Mutations in a nanobody against a Ferroplasma DUF167 protein

The starting design is a 120-residue nanobody (VHH), modelled with all three CDR loops against a DUF167 domain-containing protein from Ferroplasma sp. The structures are predictions, and every outcome is computed from their interfaces rather than measured.

Target: MANYINVHVHRGKSGISPGKEWYDVYTMEPFENNRANRDIINQLSKYFNIDYRSIEIARGPTSRKKVIKIND

Starting design: QVQLQESGGGLVQPGGSLRLSCAASGSVSIHAIMGWYRQTPGNQRELVATINNLGITKYADSLKGRFTISRENAENTVYLQMNSLKPEDTAIYYCKYRQPLPFNSDAIYWGQGTQVTVSS

Here is the predicted structure of the unmutated complex.
Amino acid sequence: MANYINVHVHRGKSGISPGKEWYDVYTMEPFENNRANRDIINQLSKYFNIDYRSIEIARGPTSRKKVIKIND
Amino acid sequence: QVQLQESGGGLVQPGGSLRLSCAASGSVSIHAIMGWYRQTPGNQRELVATINNLGITKYADSLKGRFTISRENAENTVYLQMNSLKPEDTAIYYCKYRQPLPFNSDAIYWGQGTQVTVSS
Repeated sequence: MANYINVHVHRGKSGISPGKEWYDVYTMEPFENNRANRDIINQLSKYFNIDYRSIEIARGPTSRKKVIKIND
Repeated sequence: QVQLQESGGGLVQPGGSLRLSCAASGSVSIHAIMGWYRQTPGNQRELVATINNLGITKYADSLKGRFTISRENAENTVYLQMNSLKPEDTAIYYCKYRQPLPFNSDAIYWGQGTQVTVSS
């Protein structure tokens, strides 16, 4: 079974702000070599208390607006 | 502030079952992650199970298959079904309520604890 969440990525001090339609995720990592995406996945893993391997970017890997698939 | 009311503990024989509940009230959040921890004398609290706001569960490896965490759709009450209980499951069981806040600033609340004793 999978859950889908919407993420809006911002430059800034690491952190997550939950909202009704979006999770605002802040990262200081560069958007190159998949570094920001890895950091976002790690932050979501800690936030939801789930294994990072359950998290993948289903849509928008190069976009600030992403759809995240969480398998479990 | 969040208040937690635990219930369901008690004395049970080996092989028996108990169902713990934890009801949260006050300034509750739909984003909260709730769970159960347990503690024996002289030891730190150890994870038993958690359930996040998406309904995804996590268990201590040694307890998989015997314990099941669940929550009511109203999302302010969680349950721990404990089956095939063993004497080593004897502990005080604490409800934990984690409210995520911006910039990884979480508010953590603990229940008062409920005693579970598994003995013949």

Numbering is sequential along each chain, not by an antibody scheme, and residues belong to the binder unless assigned to the target. I33, L54 and P100 lie against a helical patch formed by target Y47 and F48. T50, N52, K58 and R98 hydrogen-bond to target K46 through N49, and N53 to target Y23. H31 and P102 rest on target P18 and S17, while I56 meets target I50 and D72. The starting design is the initial running best.

The CDR2 mutant T50R/L54D scores far below the start and has no reliable predicted pose. T50 had hydrogen-bonded to target N49, and L54 had packed against target N3 and F48. Aspartate beside an aromatic ring may be costly to strip of water, and arginine may be too long for the threonine's place.

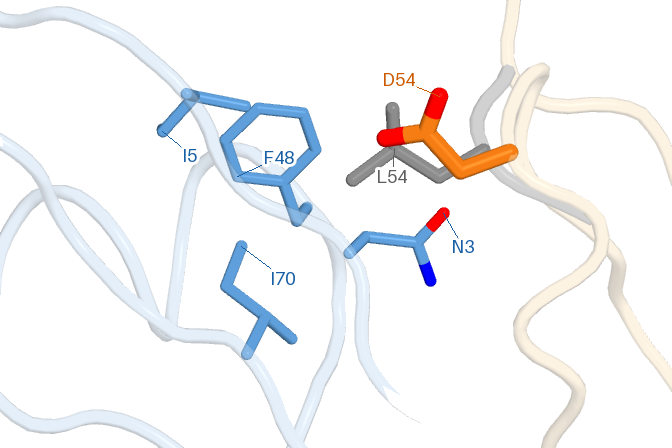
L54D laid onto the earlier pose near target N3, I5, F48 and I70, with the old side chain gray, the new one orange and target residues blue. Each close-up shows one of several predicted models, with close polar atoms joined by dashes; a bond that most other predictions lack is treated as absent in the text.

I56Y/T57V, also in CDR2, scores below the start, with its placement uncertain. I56 had rested against target I50 and D72, whereas T57 had no stable contact. The large tyrosine ring is the more obvious suspect, although the valine could affect the loop indirectly.

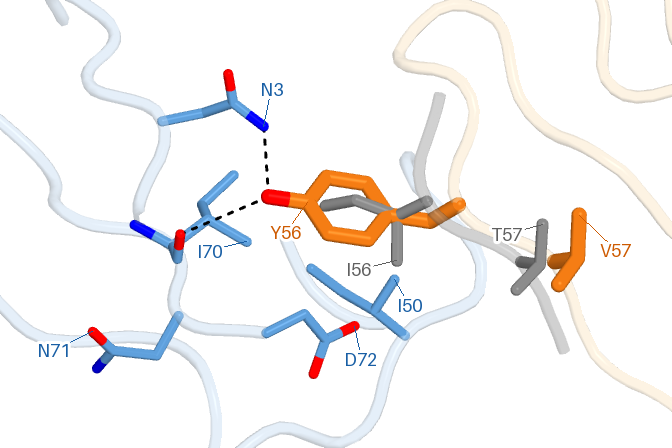
I56Y and T57V with target N3, I50, I70, N71 and D72.

With H31N/L54W, the design scores below the start and is not reliably docked. Asparagine in CDR1 offers less surface to target P18 than the histidine ring did. Tryptophan keeps position 54 hydrophobic, but may fit the space by target N3 and F48 less well than leucine.

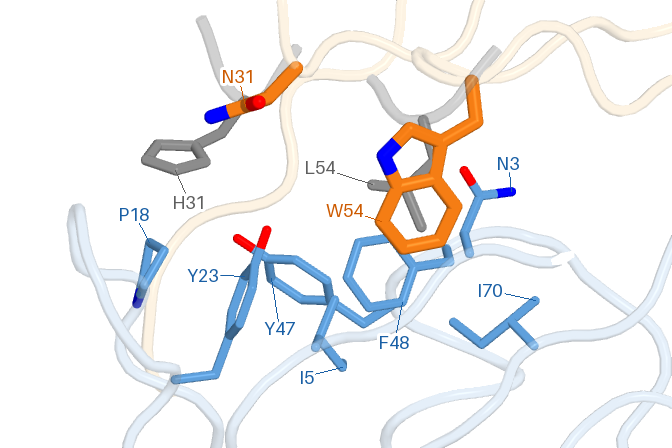
L54W and H31N with target N3, P18, Y23, Y47 and F48.

The CDR3 mutant F103T/N104R falls far below the start, without a dependable pose. Both original residues only graze the target around S14, G15 and I16, so their contacts do not explain so large a drop. They may help shape the loop.

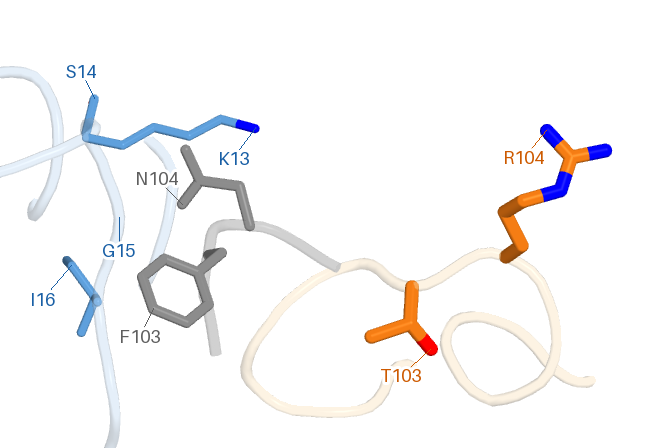
N104R and F103T laid onto the earlier pose beside target K13, S14, G15 and I16.

T50D/N52L also scores far below the start, and its position on the target is unresolved. Leucine cannot reproduce the side-chain hydrogen bonding of N52, whose partner is the backbone of target F48. Aspartate puts a charge where neutral T50 bonded to target N49. Either could disturb this polar patch.

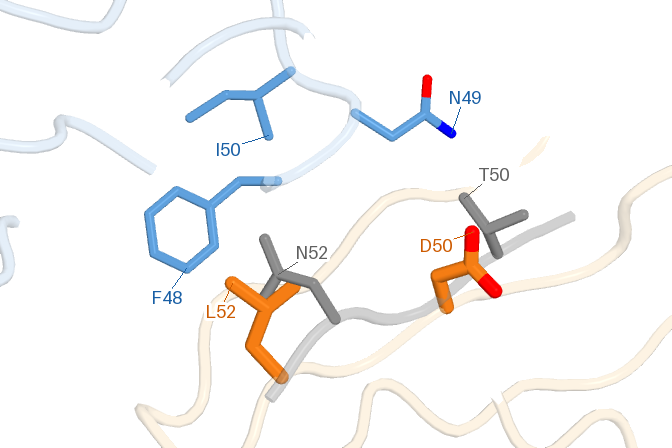
N52L and T50D with target F48, N49 and I50.

For N53F/P100F, the score is far below the start and no pose is trustworthy. N53 in CDR2 had hydrogen-bonded to target Y23, and P100 in CDR3 had sat against target Y47. Each gives way to a bulky, nonpolar ring that may be hard to accommodate.

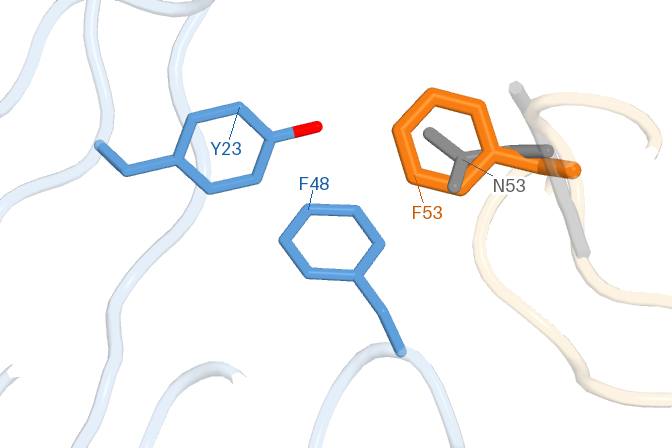
N53F with target Y23 and F48.

P100F/F103Y likewise lands far below the start, with no settled pose. Tyrosine adds only a hydroxyl to the lightly touching F103. P100F is common to this mutant and the previous one, which suggests, without isolating it, that phenylalanine is too large beside target Y47.

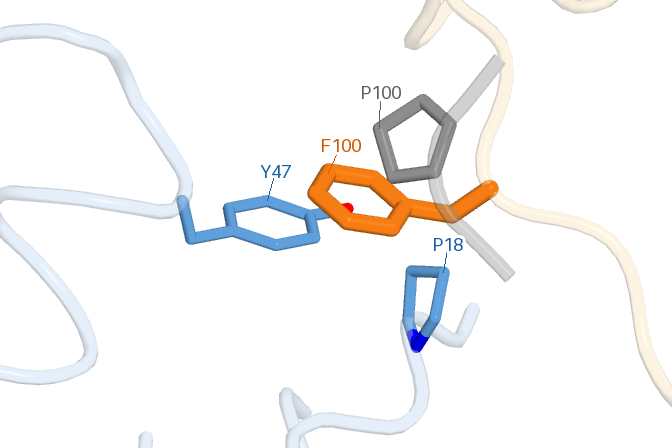
P100F laid onto the earlier pose near target P18 and Y47.

F103W/S105G scores above the start and becomes the running best. Where phenylalanine grazed the target, W103 packs against target K13, G15 and Y26 and hydrogen-bonds to the backbone of target K13 and S14. K58 also gains packing on target N49. The larger indole, with its NH donor, plausibly suits this exposed backbone. Position 105 makes no stable contact either way, but glycine may let CDR3 settle differently, so the credit cannot be divided.

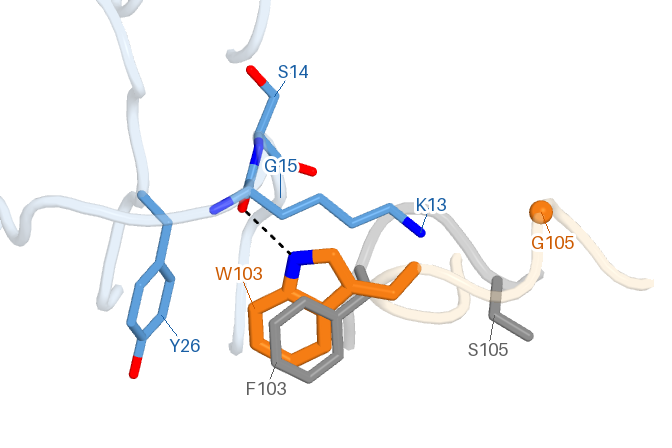
F103W and S105G with target K13, S14, G15 and Y26.

H31L/K58T scores far below the new running best and cannot be placed with confidence. Leucine replaces the flat ring lying on target P18. Threonine in CDR2 is probably too short to reach target N49, which K58 both packed against and hydrogen-bonded to.

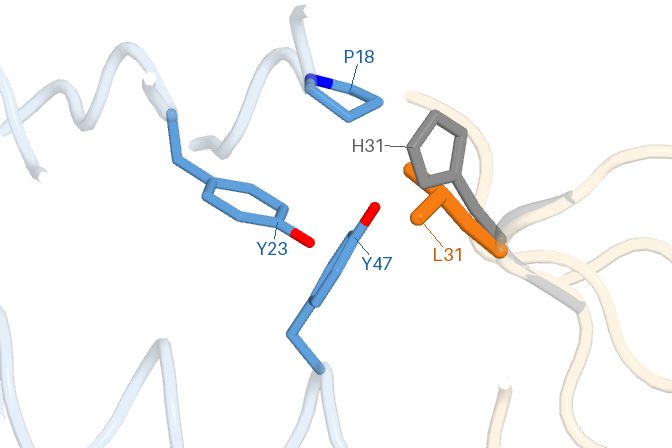
H31L laid onto the earlier pose near target P18, Y23 and Y47.

With I33L/R98M, the score drops far below the running best and the docking is uncertain. Leucine shifts the branch point of a CDR1 side chain that touched target F48 and N49. Methionine in CDR3 lacks the donors that let R98 bond to the backbone of target K46. Which change matters more is unclear.

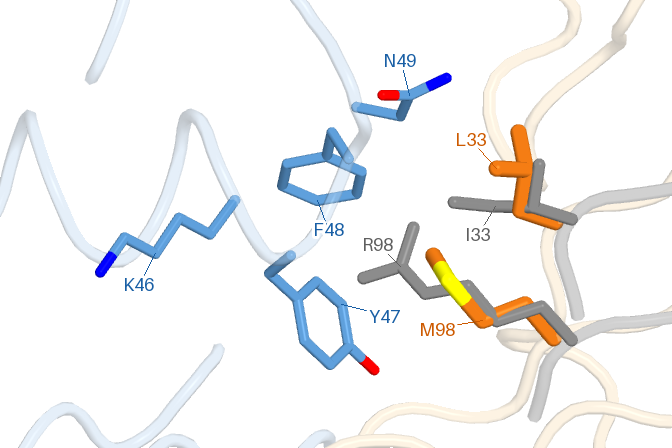
I33L and R98M with target K46, Y47, F48 and N49.

I33V/P100I scores about level with the running best and is not kept. The shorter V33 retains target N49 but loses target F48, while I100 holds target Y47 and also reaches target K46. W103 loses its packing on target G15. Gains and losses may cancel, and position 100 appears to accept an aliphatic side chain more readily than an aromatic one.

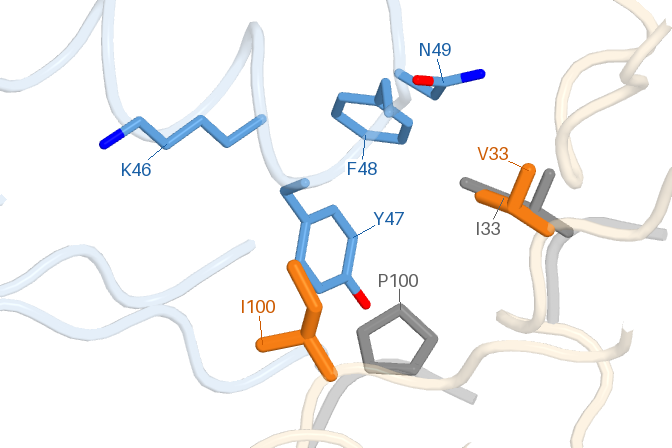
I33V and P100I with target K46, Y47, F48 and N49.

L54V/I56T scores far below the running best, leaving no reliable pose. Both mutations shrink hydrophobic side chains in CDR2, and threonine adds polarity. Valine may fall short of target N3 and F48, and threonine may cover target I50, I70 and D72 less well than isoleucine.

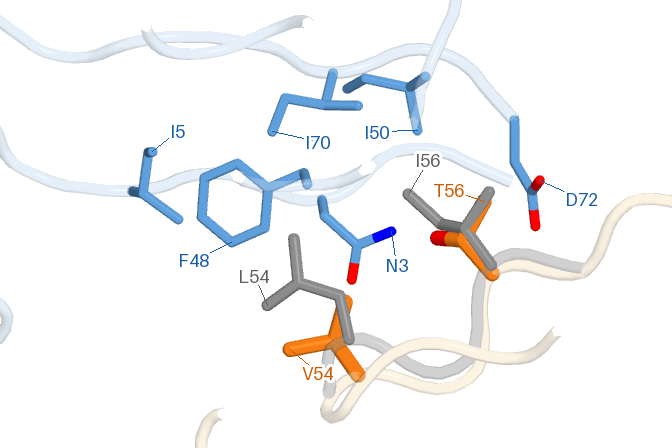
L54V and I56T laid onto the earlier pose near target N3, F48, I50, I70 and D72.

The mutant N52D/R98K comes in far below the running best, with its placement in doubt. The original residues hydrogen-bonded to the backbone of target F48 and K46, respectively. Carbonyls at a helix end favor donors, which aspartate lacks. Lysine keeps the positive charge but not arginine's reach or geometry.

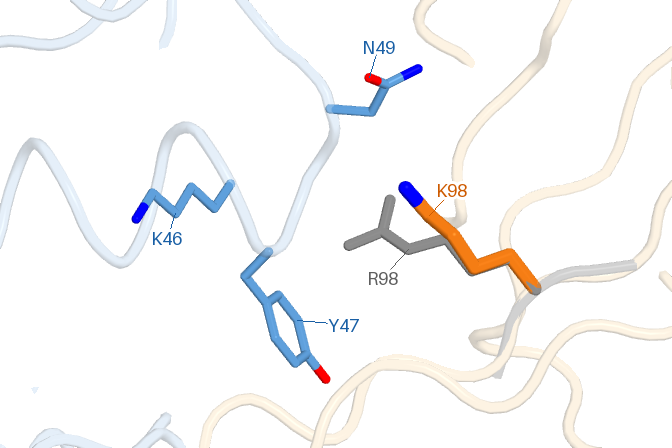
R98K laid onto the earlier pose near target K46, Y47 and N49.

L54H/W103T scores far below the running best and yields no dependable pose. Histidine brings a polar ring to the leucine's site on target F48. Threonine removes the indole that spanned target K13, G15 and Y26. Both mutants carrying T103 fare poorly, consistent with a need for a ring there, though each has another mutation.

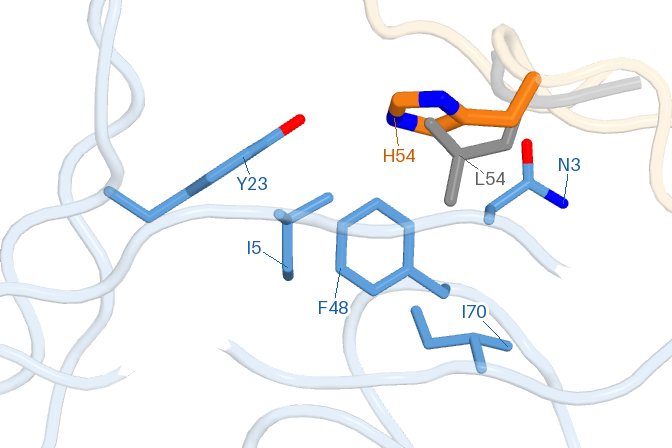
L54H laid onto the earlier pose near target N3, I5, Y23, F48 and I70.

For L54Y/K58P, the score is again far below the running best, and the pose is unresolved. Proline gives up the lysine's hold on target N49 and may distort the backbone. Tyrosine joins the charged, smaller and ring-bearing replacements of L54 in a lower-scoring mutant, suggesting that leucine's shape suits the site by target N3 and F48.

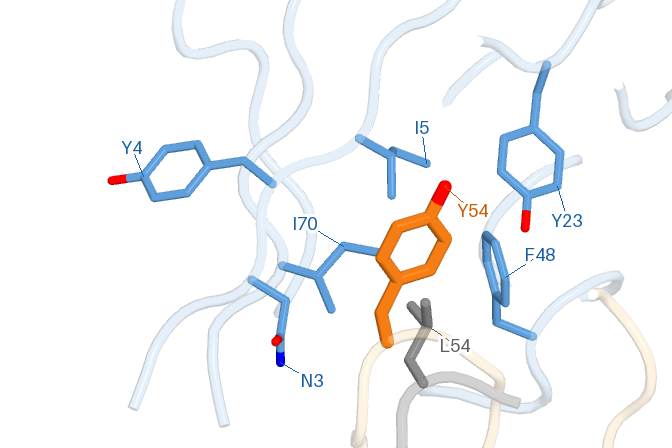
L54Y with target N3, I5, Y23, F48 and I70.

I33M/A107E scores above the running best and takes its place. M33 packs against target Y47 and F48, where isoleucine met target F48 and N49. Its flexible, sulfur-containing chain may fit the aromatic pair better. Position 107 in CDR3 has no stable contact before or after, though an indirect effect is possible. H31 gains contact with target G19, while the hydrogen bonds from T50 to target N49 and from R98 to target K46 disappear, so neither seems indispensable.

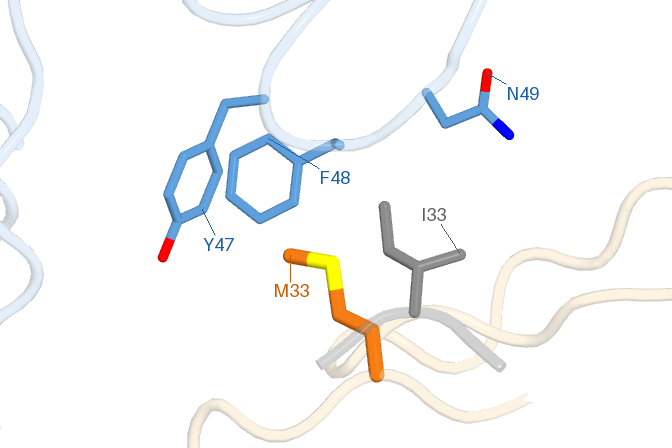
I33M with target Y47, F48 and N49.

N53P/W103F scores about the same as the running best and is not carried forward. P53 gives up the hydrogen bond to target Y23 and only brushes target F48. F103 loses tryptophan's contact with target K13, but keeps the packing on target Y26 and the main-chain hydrogen bonds to target I16 and S17. Elsewhere, P100 gains target P18 and H31 loses target G19.

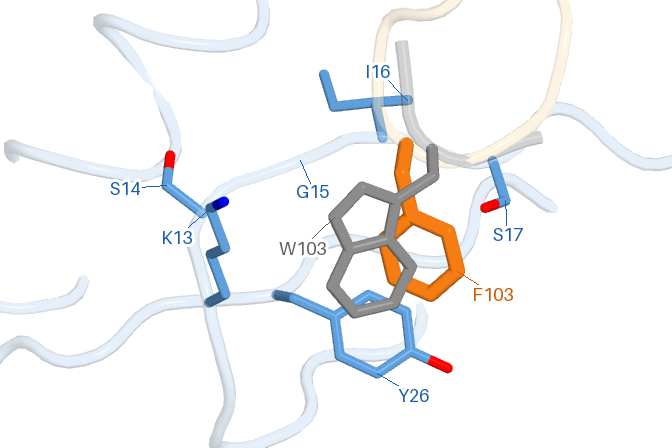
W103F with target K13, S14, G15, I16, S17 and Y26.

T57A/W103F scores above the running best and replaces it. F103 again gives up target K13 while retaining target I16, S17 and Y26, so the smaller ring seems sufficient in this background. Position 57 has no stable contact as threonine or alanine, and the contacts do not explain the gain. The edge over the previous mutant could come from keeping N53, from A57, or from both.

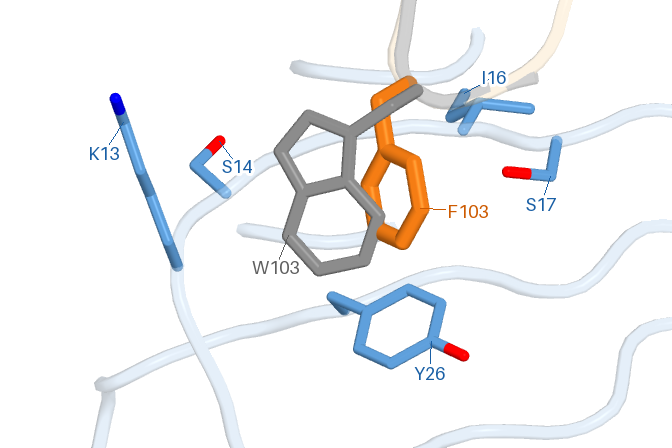
W103F with target K13, S14, I16, S17 and Y26.

This mutant is the overall best, scoring far above the start with a confidently predicted interface. It carries I33M, T57A, S105G and A107E, with position 103 back at its original phenylalanine.

Final design: QVQLQESGGGLVQPGGSLRLSCAASGSVSIHAMMGWYRQTPGNQRELVATINNLGIAKYADSLKGRFTISRENAENTVYLQMNSLKPEDTAIYYCKYRQPLPFNGDEIYWGQGTQVTVSS

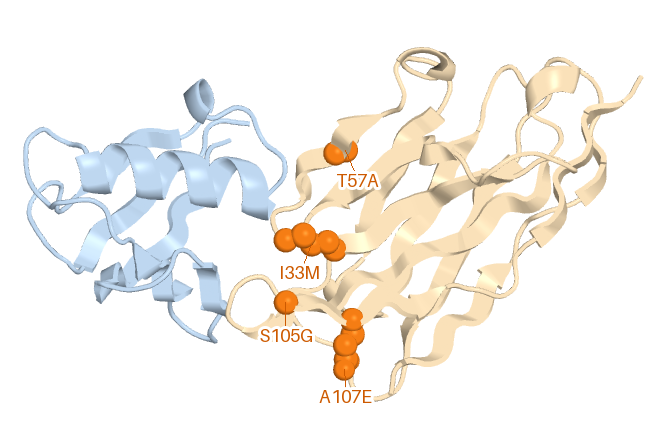
The final complex, with the target pale blue, the binder pale orange and side chains that differ from the start as orange spheres.

The predictions favor a binder that covers target Y47 and F48 with nonaromatic, hydrophobic side chains: methionine at 33, leucine at 54 and a compact residue such as proline at 100. I56 extends this cover to target I50 and D72. Around it, they favor N52 bonding to the backbone of target F48, a long donor such as K58 at target N49, and H31 against target P18 and G19. N53 bonds to target Y23 but appears more replaceable. In CDR3, they favor phenylalanine or tryptophan at 103 against target Y26, with the main chain of F103 and N104 pairing with target I16.

The predictions disfavor replacing L54, T50 or R98, placing aromatic rings at 56 or 100, removing the donors at 52 or 58, and shrinking 103 to threonine. Because every mutant carries a pair of mutations, these preferences for individual positions remain inferences.